Q: What chemical problem does this site pose?

A: It mixes exposed hydrocarbon, which a binder can cover, with polar side chains and loop backbone, which need hydrogen-bond partners once water is displaced. The target is a beta-lactamase hydrolase domain-containing protein from an unclassified Rhizobium, possibly just one domain, and the binder is a nanobody. All structures and outcomes here are computed, with none confirmed by experiment.

Q: These are the sequences, each numbered sequentially.

Target: MHQIDTNYFVSGQISAEQLAALKDAGFSAVCCMRPDGEGFGQTPFAEIEAAAKALGMKAYYLPVAGGSVPMQHASTLKALLRAEKGKILGYCASGNRSSMLYQLARQAAA

Starting nanobody: QVQLVESGGGLVQVGGSLRLSCVVSGSSFRGSDIGWYRQAPGKRREMVADIMGEDFPLYAGSVKGRFTISRDNAKKTSYLQMNNVKPEDTGVYYCRLVNDSTYWGQGTQVTVSS

Predicted structure:
Amino acid sequence: MHQIDTNYFVSGQISAEQLAALKDAGFSAVCCMRPDGEGFGQTPFAEIEAAAKALGMKAYYLPVAGGSVPMQHASTLKALLRAEKGKILGYCASGNRSSMLYQLARQAAA
Amino acid sequence: QVQLVESGGGLVQVGGSLRLSCVVSGSSFRGSDIGWYRQAPGKRREMVADIMGEDFPLYAGSVKGRFTISRDNAKKTSYLQMNNVKPEDTGVYYCRLVNDSTYWGQGTQVTVSS
């Protein structure tokens, strides 16, 4: 896990079982930037979303496939960054796409 | 082929200590997430402790202050130090590795007796 900004962190793939501990560490939202079915044994977003809802956390699906980062997803992430009071975790396979989307989100509403 | 082999399970008295090991072969270990999960009889599998990347440990509230997770990248090994064990710590303990894919070990039994 790597801190990108005061309230924005990135990581590789998470599991539903980690969400309670993430909430205890001050995370209020998770953003899935990994398309479902990308890796062996990957937890589907639906499981993350269900577990997050049960804990009072928010979960967002902003998949980034290939090398290009969708500008629409950057705008959505920017709105989320402004609205959330707690820490936000963006995740994909390694966190790299989540970092790239964050950099675009910072620029999108310039 | 990816293999995760847990060891160190067994019988331990309440208040005692036990150390679990998970040796990983056939996959990248450095930079991966490595963690310990458990399943008690009649319960869902739960996270016990997880190191996200190299240096972000997470603990379940029920084990915080009693259990310590660590990793040794040279040995491709994760350790779970279990101190002051309680009856509710009884279960099968599974090692989990996450890189591009998610892998599970076969598990090791821990039984806490009074």

Where do they meet?

A: The nanobody's framework and CDR2 loop meet the target's Ser15 and the helix carrying Glu17, Gln18, Ala21 and Leu22. CDR2 also reaches Met1, while CDR3 lies along Gln13, Arg34, Phe40 and Gly41. Every swap is in the nanobody and is judged against the template, the best design so far.

Q: What do Leu58Phe and Tyr103Phe do in the first trial?

A: Predicted affinity is much lower. In the template, CDR2's Leu58 rests against the target's Ala21 and Leu22, and CDR3's Tyr103 against Phe40. The variant has no reliable pose, so neither the added bulk nor the missing hydroxyl can be singled out.

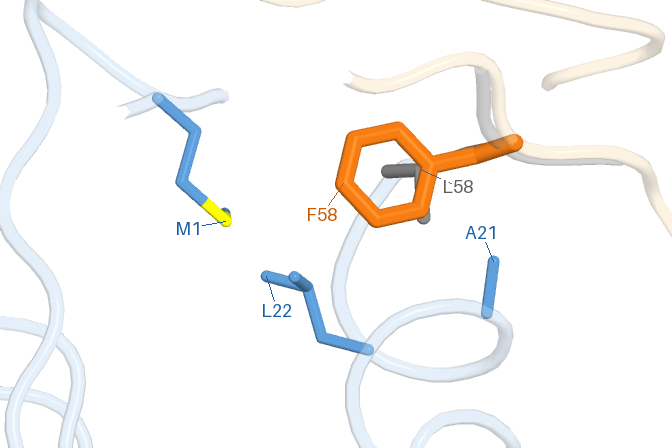
Leu58Phe is overlaid on the template's pose near Met1, Ala21 and Leu22, with the old side chain gray, the new orange and target residues blue. Here and below, any dashes link polar atoms that lie close in one sampled model; a bond that most other predictions lack is treated as absent in the text.

Q: And Phe56Tyr with Asp100Gly?

A: They lower predicted affinity. Phe56 in CDR2 covers the target's Met1, and Asp100 in CDR3 hydrogen-bonds through its backbone to Arg34. Both contacts seem chemically possible after the swaps, but the new placement is too uncertain to explain the loss.

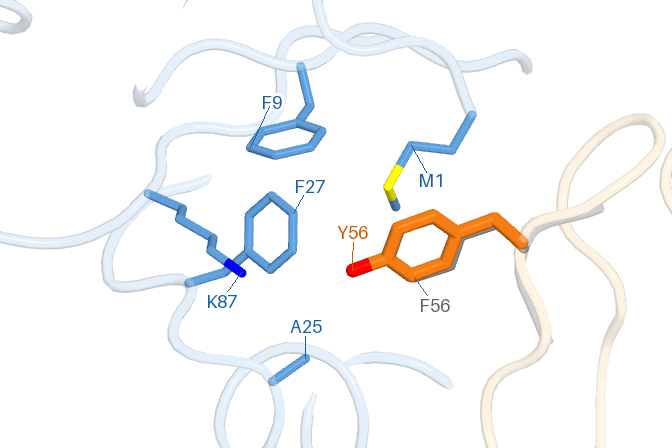
Phe56Tyr is shown with the target's Met1, Phe9 and Phe27.

Q: How about Gly53Gln and Leu58Val?

A: Predicted affinity falls sharply. Gly53 in CDR2 only grazes the target's Met1. Glutamine needs more room, and valine may be too short for Ala21 and Leu22, though no dependable pose supports either idea.

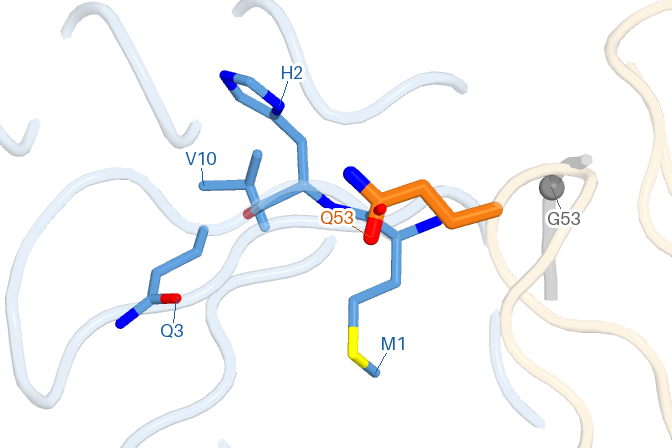
Gly53Gln is overlaid on the template's pose beside the target's Met1, His2 and Gln3.

Q: What comes of Leu58Met with Asp100Ala?

A: Predicted affinity is far lower, and the pose is again uncertain. Methionine is hydrophobic but lacks leucine's branch, which may matter against the target's helix. Alanine also removes a charge near Arg34, so the cause stays open.

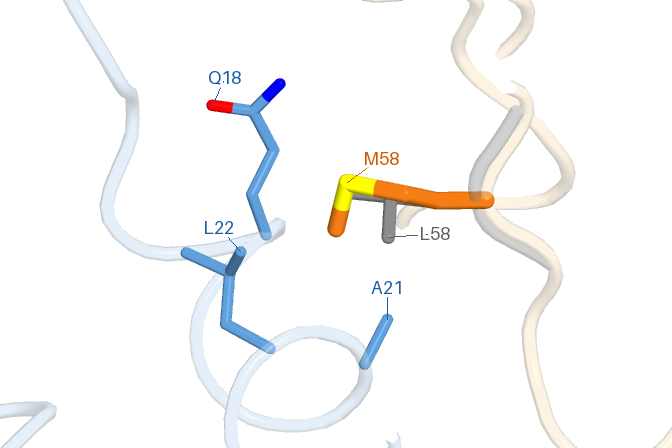
Leu58Met is overlaid on the template's pose near the target's Gln18, Ala21 and Leu22.

Q: What about Asp100Gly with Ser101Asn?

A: Predicted affinity is much higher, and this becomes the template. Gly100 keeps the backbone bond to the target's Arg34. Asn101, like serine, lies against Phe40 and hydrogen-bonds to its backbone. Glycine's flexibility or the longer amide may improve the fit, but the unchanged contacts cannot say which.

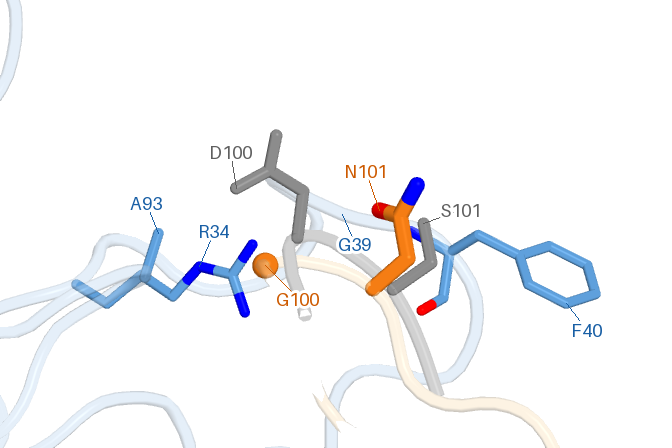
Asp100Gly and Ser101Asn are shown with the target's Arg34, Gly39 and Phe40.

Q: Next come Asp50Glu and Met52Val, both in CDR2.

A: Predicted affinity drops steeply. Asp50 hydrogen-bonds to the target's Gln18, while Met52 touches Met1 and pairs with its backbone. A longer acid and a shorter, branched side chain could disturb that spacing, though the variant cannot be placed reliably.

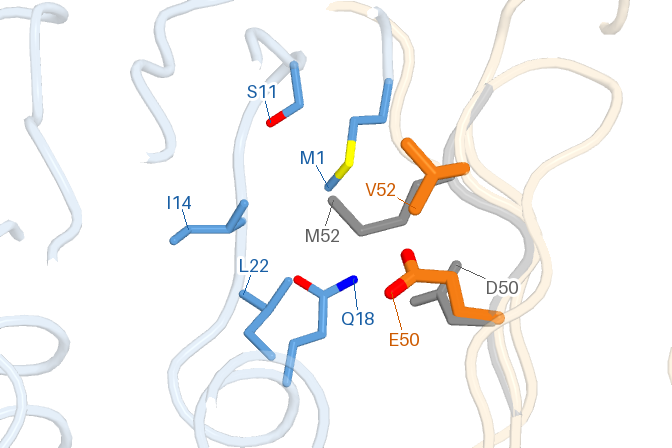
Asp50Glu and Met52Val are overlaid on the template's pose near the target's Met1, Gln18 and Leu22.

Q: And Tyr59Ile with Arg96Tyr?

A: Predicted affinity is much lower. CDR2's Tyr59 only brushes the target's Ala21, and in this template CDR3's Arg96 skims Gln13, Ile14, Ser15 and Gln18. A rigid ring may suit that largely polar patch poorly, but there is no trustworthy pose to check.

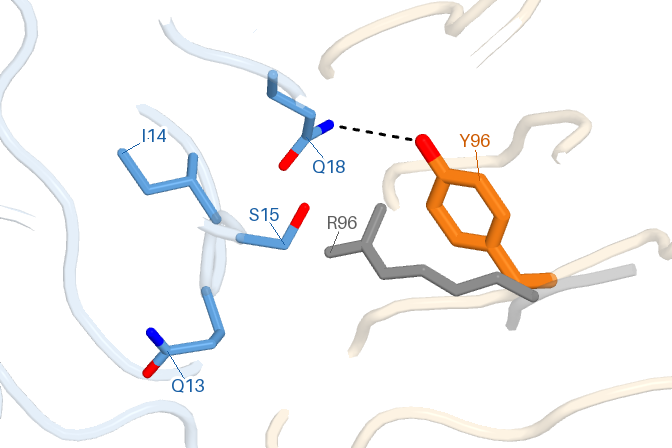
Arg96Tyr is shown with the target's Gln13, Ile14, Ser15 and Gln18.

Q: What happens with Arg30Ser and Thr102Asp?

A: Predicted affinity rises, and both swaps carry forward. Position 30 in CDR1 has no consistent target contact either way. Asp102 keeps threonine's backbone pairing with the target's Phe40 and its contact with Gly41, while the nanobody's Met47 leaves Ala21. Both swaps shift the charge toward negative, but the contacts do not explain the gain.

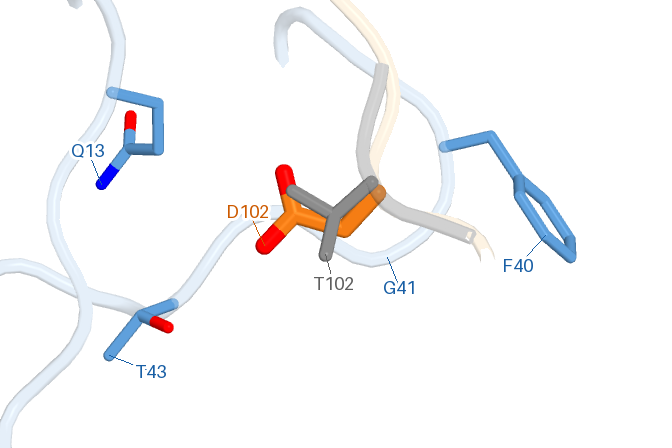
Thr102Asp is shown with the target's Phe40, Gly41 and Thr43.

Q: Suppose Phe56Tyr comes with the reversal Asp102Thr?

A: The result is lower predicted affinity. Tyr56 touches the target's Phe9 as well as Met1, and Thr102 keeps the loop contacts. In the framework, Met47 regains Ala21, but Tyr37 loses its hydrogen bond to Ser15, which may outweigh the added packing.

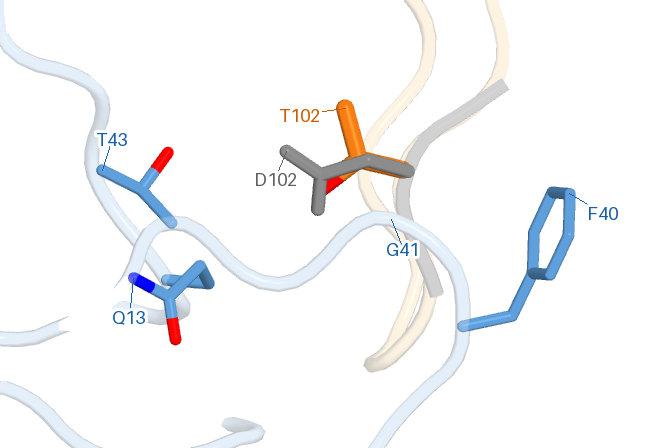
Asp102Thr is shown with the target's Gln13, Phe40 and Gly41.

Q: And Phe56Tyr with Val98Leu?

A: Predicted affinity is far lower. Tyr56 stays on the target's Met1, but CDR3's Leu98 only grazes Gln13, where valine sat against it. The framework loses Tyr37's bond to Ser15, Arg45's salt bridge to Glu17 and Met47's contact with Glu17. New contacts from the nanobody's Asp33 to Gln18, Met52 to Leu22 and Arg96 to Ser15 suggest a shifted interface that fails to compensate.

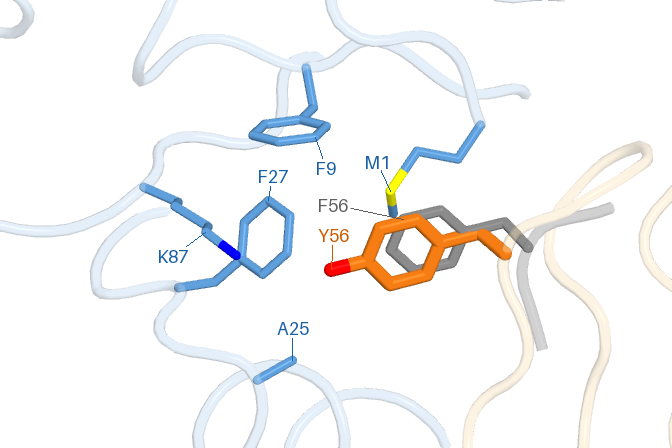
Phe56Tyr is shown near the target's Met1, Ala25 and Phe27.

Q: What do Leu58Glu and Val98Ile give?

A: They give much lower predicted affinity and no settled pose. Glutamate would put a charge against the target's nonpolar Ala21 and Leu22, which is usually costly, and isoleucine adds bulk beside Gln13. Either could contribute.

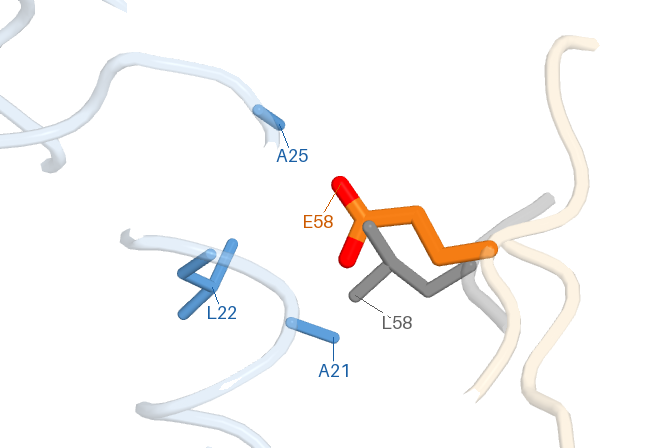
Leu58Glu is overlaid on the template's pose beside the target's Ala21, Leu22 and Ala25.

Q: How does Phe56Tyr fare with Pro57Ile?

A: Predicted affinity is higher, making this the template. Tyr56 still covers the target's Met1, position 57 has no lasting target contact before or after, and Asp50 now nestles against Gln18. Removing proline may let CDR2 settle differently. Tyr56 also appears in losing variants, so its own contribution is unclear.

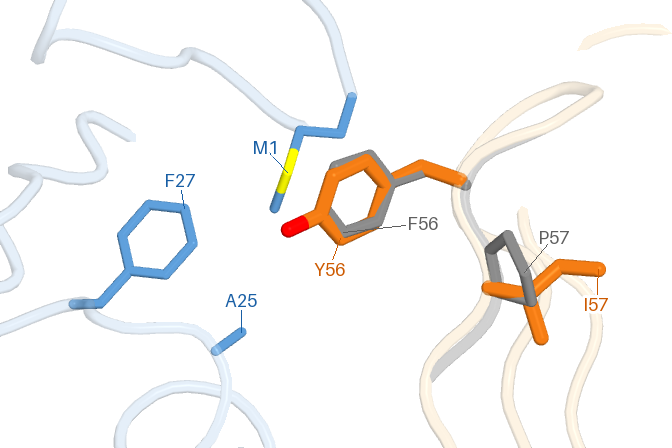
Phe56Tyr and Pro57Ile are shown with the target's Met1, Ala25 and Phe27.

Q: What about Tyr59Met and Val98Leu?

A: Predicted affinity falls a long way. Met59 brushes the target's Ala21 as tyrosine did, and Leu98 keeps contact with Gln13, but Asp50 loses its packing against Gln18. So small a change hardly explains the drop, although every trial enlarging Val98 so far fares badly.

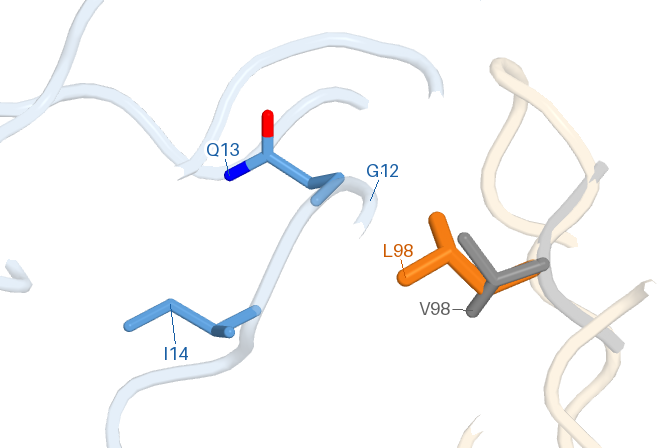
Val98Leu is shown with the target's Gly12, Gln13 and Ile14.

Q: And Tyr56Asn with Asn101Gly?

A: Predicted affinity goes down. Asn56 still touches the target's Met1 and adds a hydrogen bond to its backbone. Gly101, however, loses asparagine's bond to Phe40 and most of the contact. That loss, or the missing ring at 56, plausibly outweighs the new bond.

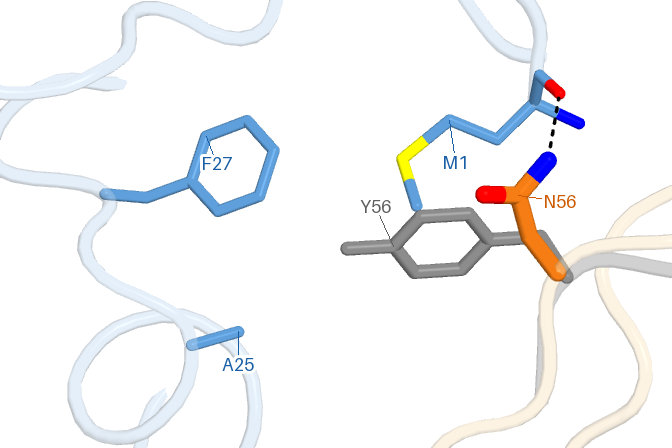
Tyr56Asn is shown with the target's Met1, Ala25 and Phe27.

Q: What if Gly100Asp and Asp102Thr restore the starting residues there?

A: Predicted affinity is essentially unchanged, and the template stays. The backbone bonds to the target's Arg34 and Phe40 persist, though Asp50 packs less against Gln18. Backbone bonding may explain this tolerance. It also hints that Asn101 and Ser30 matter in the earlier gains, unless these two reversals offset each other.

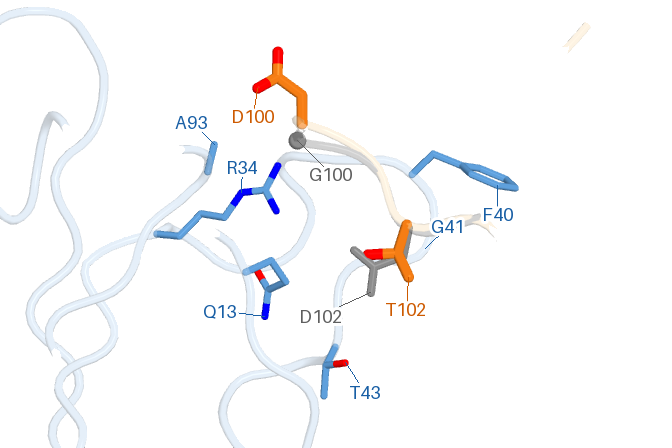
Gly100Asp and Asp102Thr are shown with the target's Arg34, Phe40 and Gly41.

Q: What follows from Gly53Ile and Tyr59Arg?

A: Predicted affinity is lower. Ile53 takes over Met52's backbone pairing with the target's Met1, while Arg59 only skims Ala21. The nanobody's Glu54 gains a hydrogen bond to His2, and Leu58 packs against Gln18 as Asp50 stops doing so. CDR2 appears to slip into a less favorable alignment.

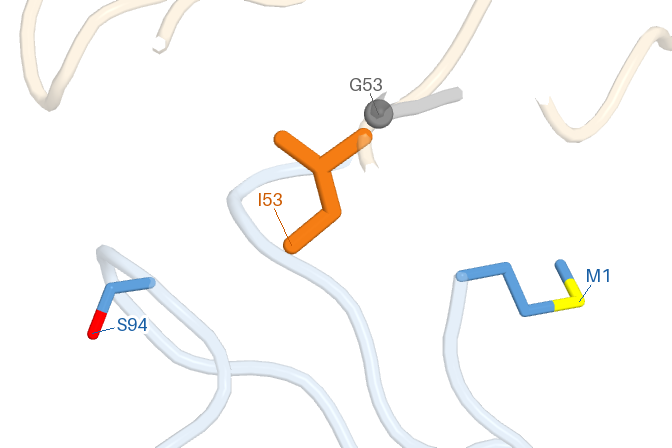
Gly53Ile is shown with the target's Met1 and Ser94.

Q: And Asp50His with Tyr56Ile?

A: Predicted affinity is much lower. His50 keeps the bond and packing with the target's Gln18, and Ile56 still touches Met1. Arg96 gains a hydrogen bond to Ser15 while Tyr37 loses its own, so the altered shapes may unsettle the framework.

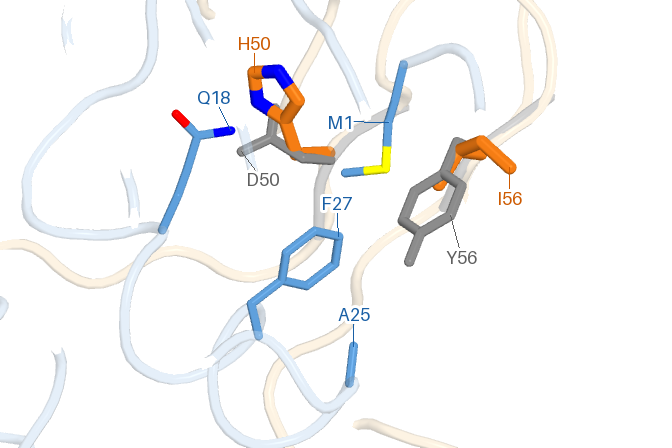
Asp50His and Tyr56Ile are shown with the target's Met1, Gln18 and Phe27.

Q: Which design is best overall?

A: It is the template carrying Arg30Ser, Phe56Tyr, Pro57Ile, Asp100Gly, Ser101Asn and Thr102Asp. Its predicted affinity is far higher than the start's, and its interface is confidently modelled.

Final nanobody: QVQLVESGGGLVQVGGSLRLSCVVSGSSFSGSDIGWYRQAPGKRREMVADIMGEDYILYAGSVKGRFTISRDNAKKTSYLQMNNVKPEDTGVYYCRLVNGNDYWGQGTQVTVSS

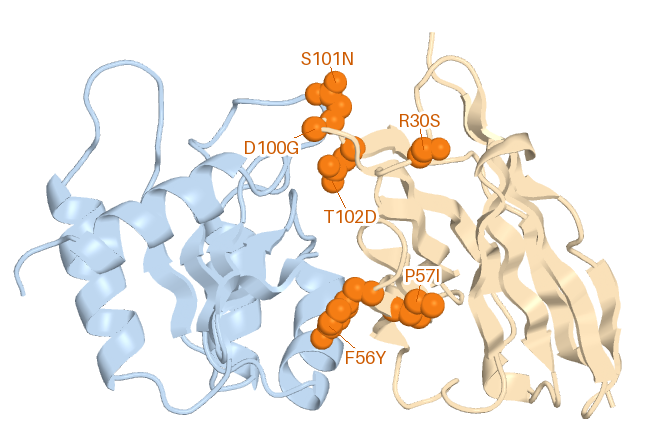
The final complex shows the target in pale blue, the nanobody in pale orange and side chains differing from the start as orange spheres.

Q: What does this target want from a binder?

A: The swaps come in pairs, so individual preferences are inferences. At the target's Ser15, Glu17 and Gln18, the predictions favor the nanobody's Tyr37 hydroxyl, Arg45 positive charge, Met47 packing and short, acidic Asp50. They favor Met52 and an aromatic ring at 56 against Met1, and Leu58 against Ala21 and Leu22.

In CDR3, they favor compact Val98 beside Gln13, an amide at 101 and Tyr103 against Phe40, and backbone bonds from 100 and 102, where side chains seem more negotiable. Ser30 and Ile57 accompany gains without steady target contact.

The predictions disfavor variants that replace Leu58, Tyr59 or Arg96, enlarge Gly53 or Val98, or strip the side chain from 101. They also warn against gaining new contacts at the cost of Tyr37's bond to Ser15.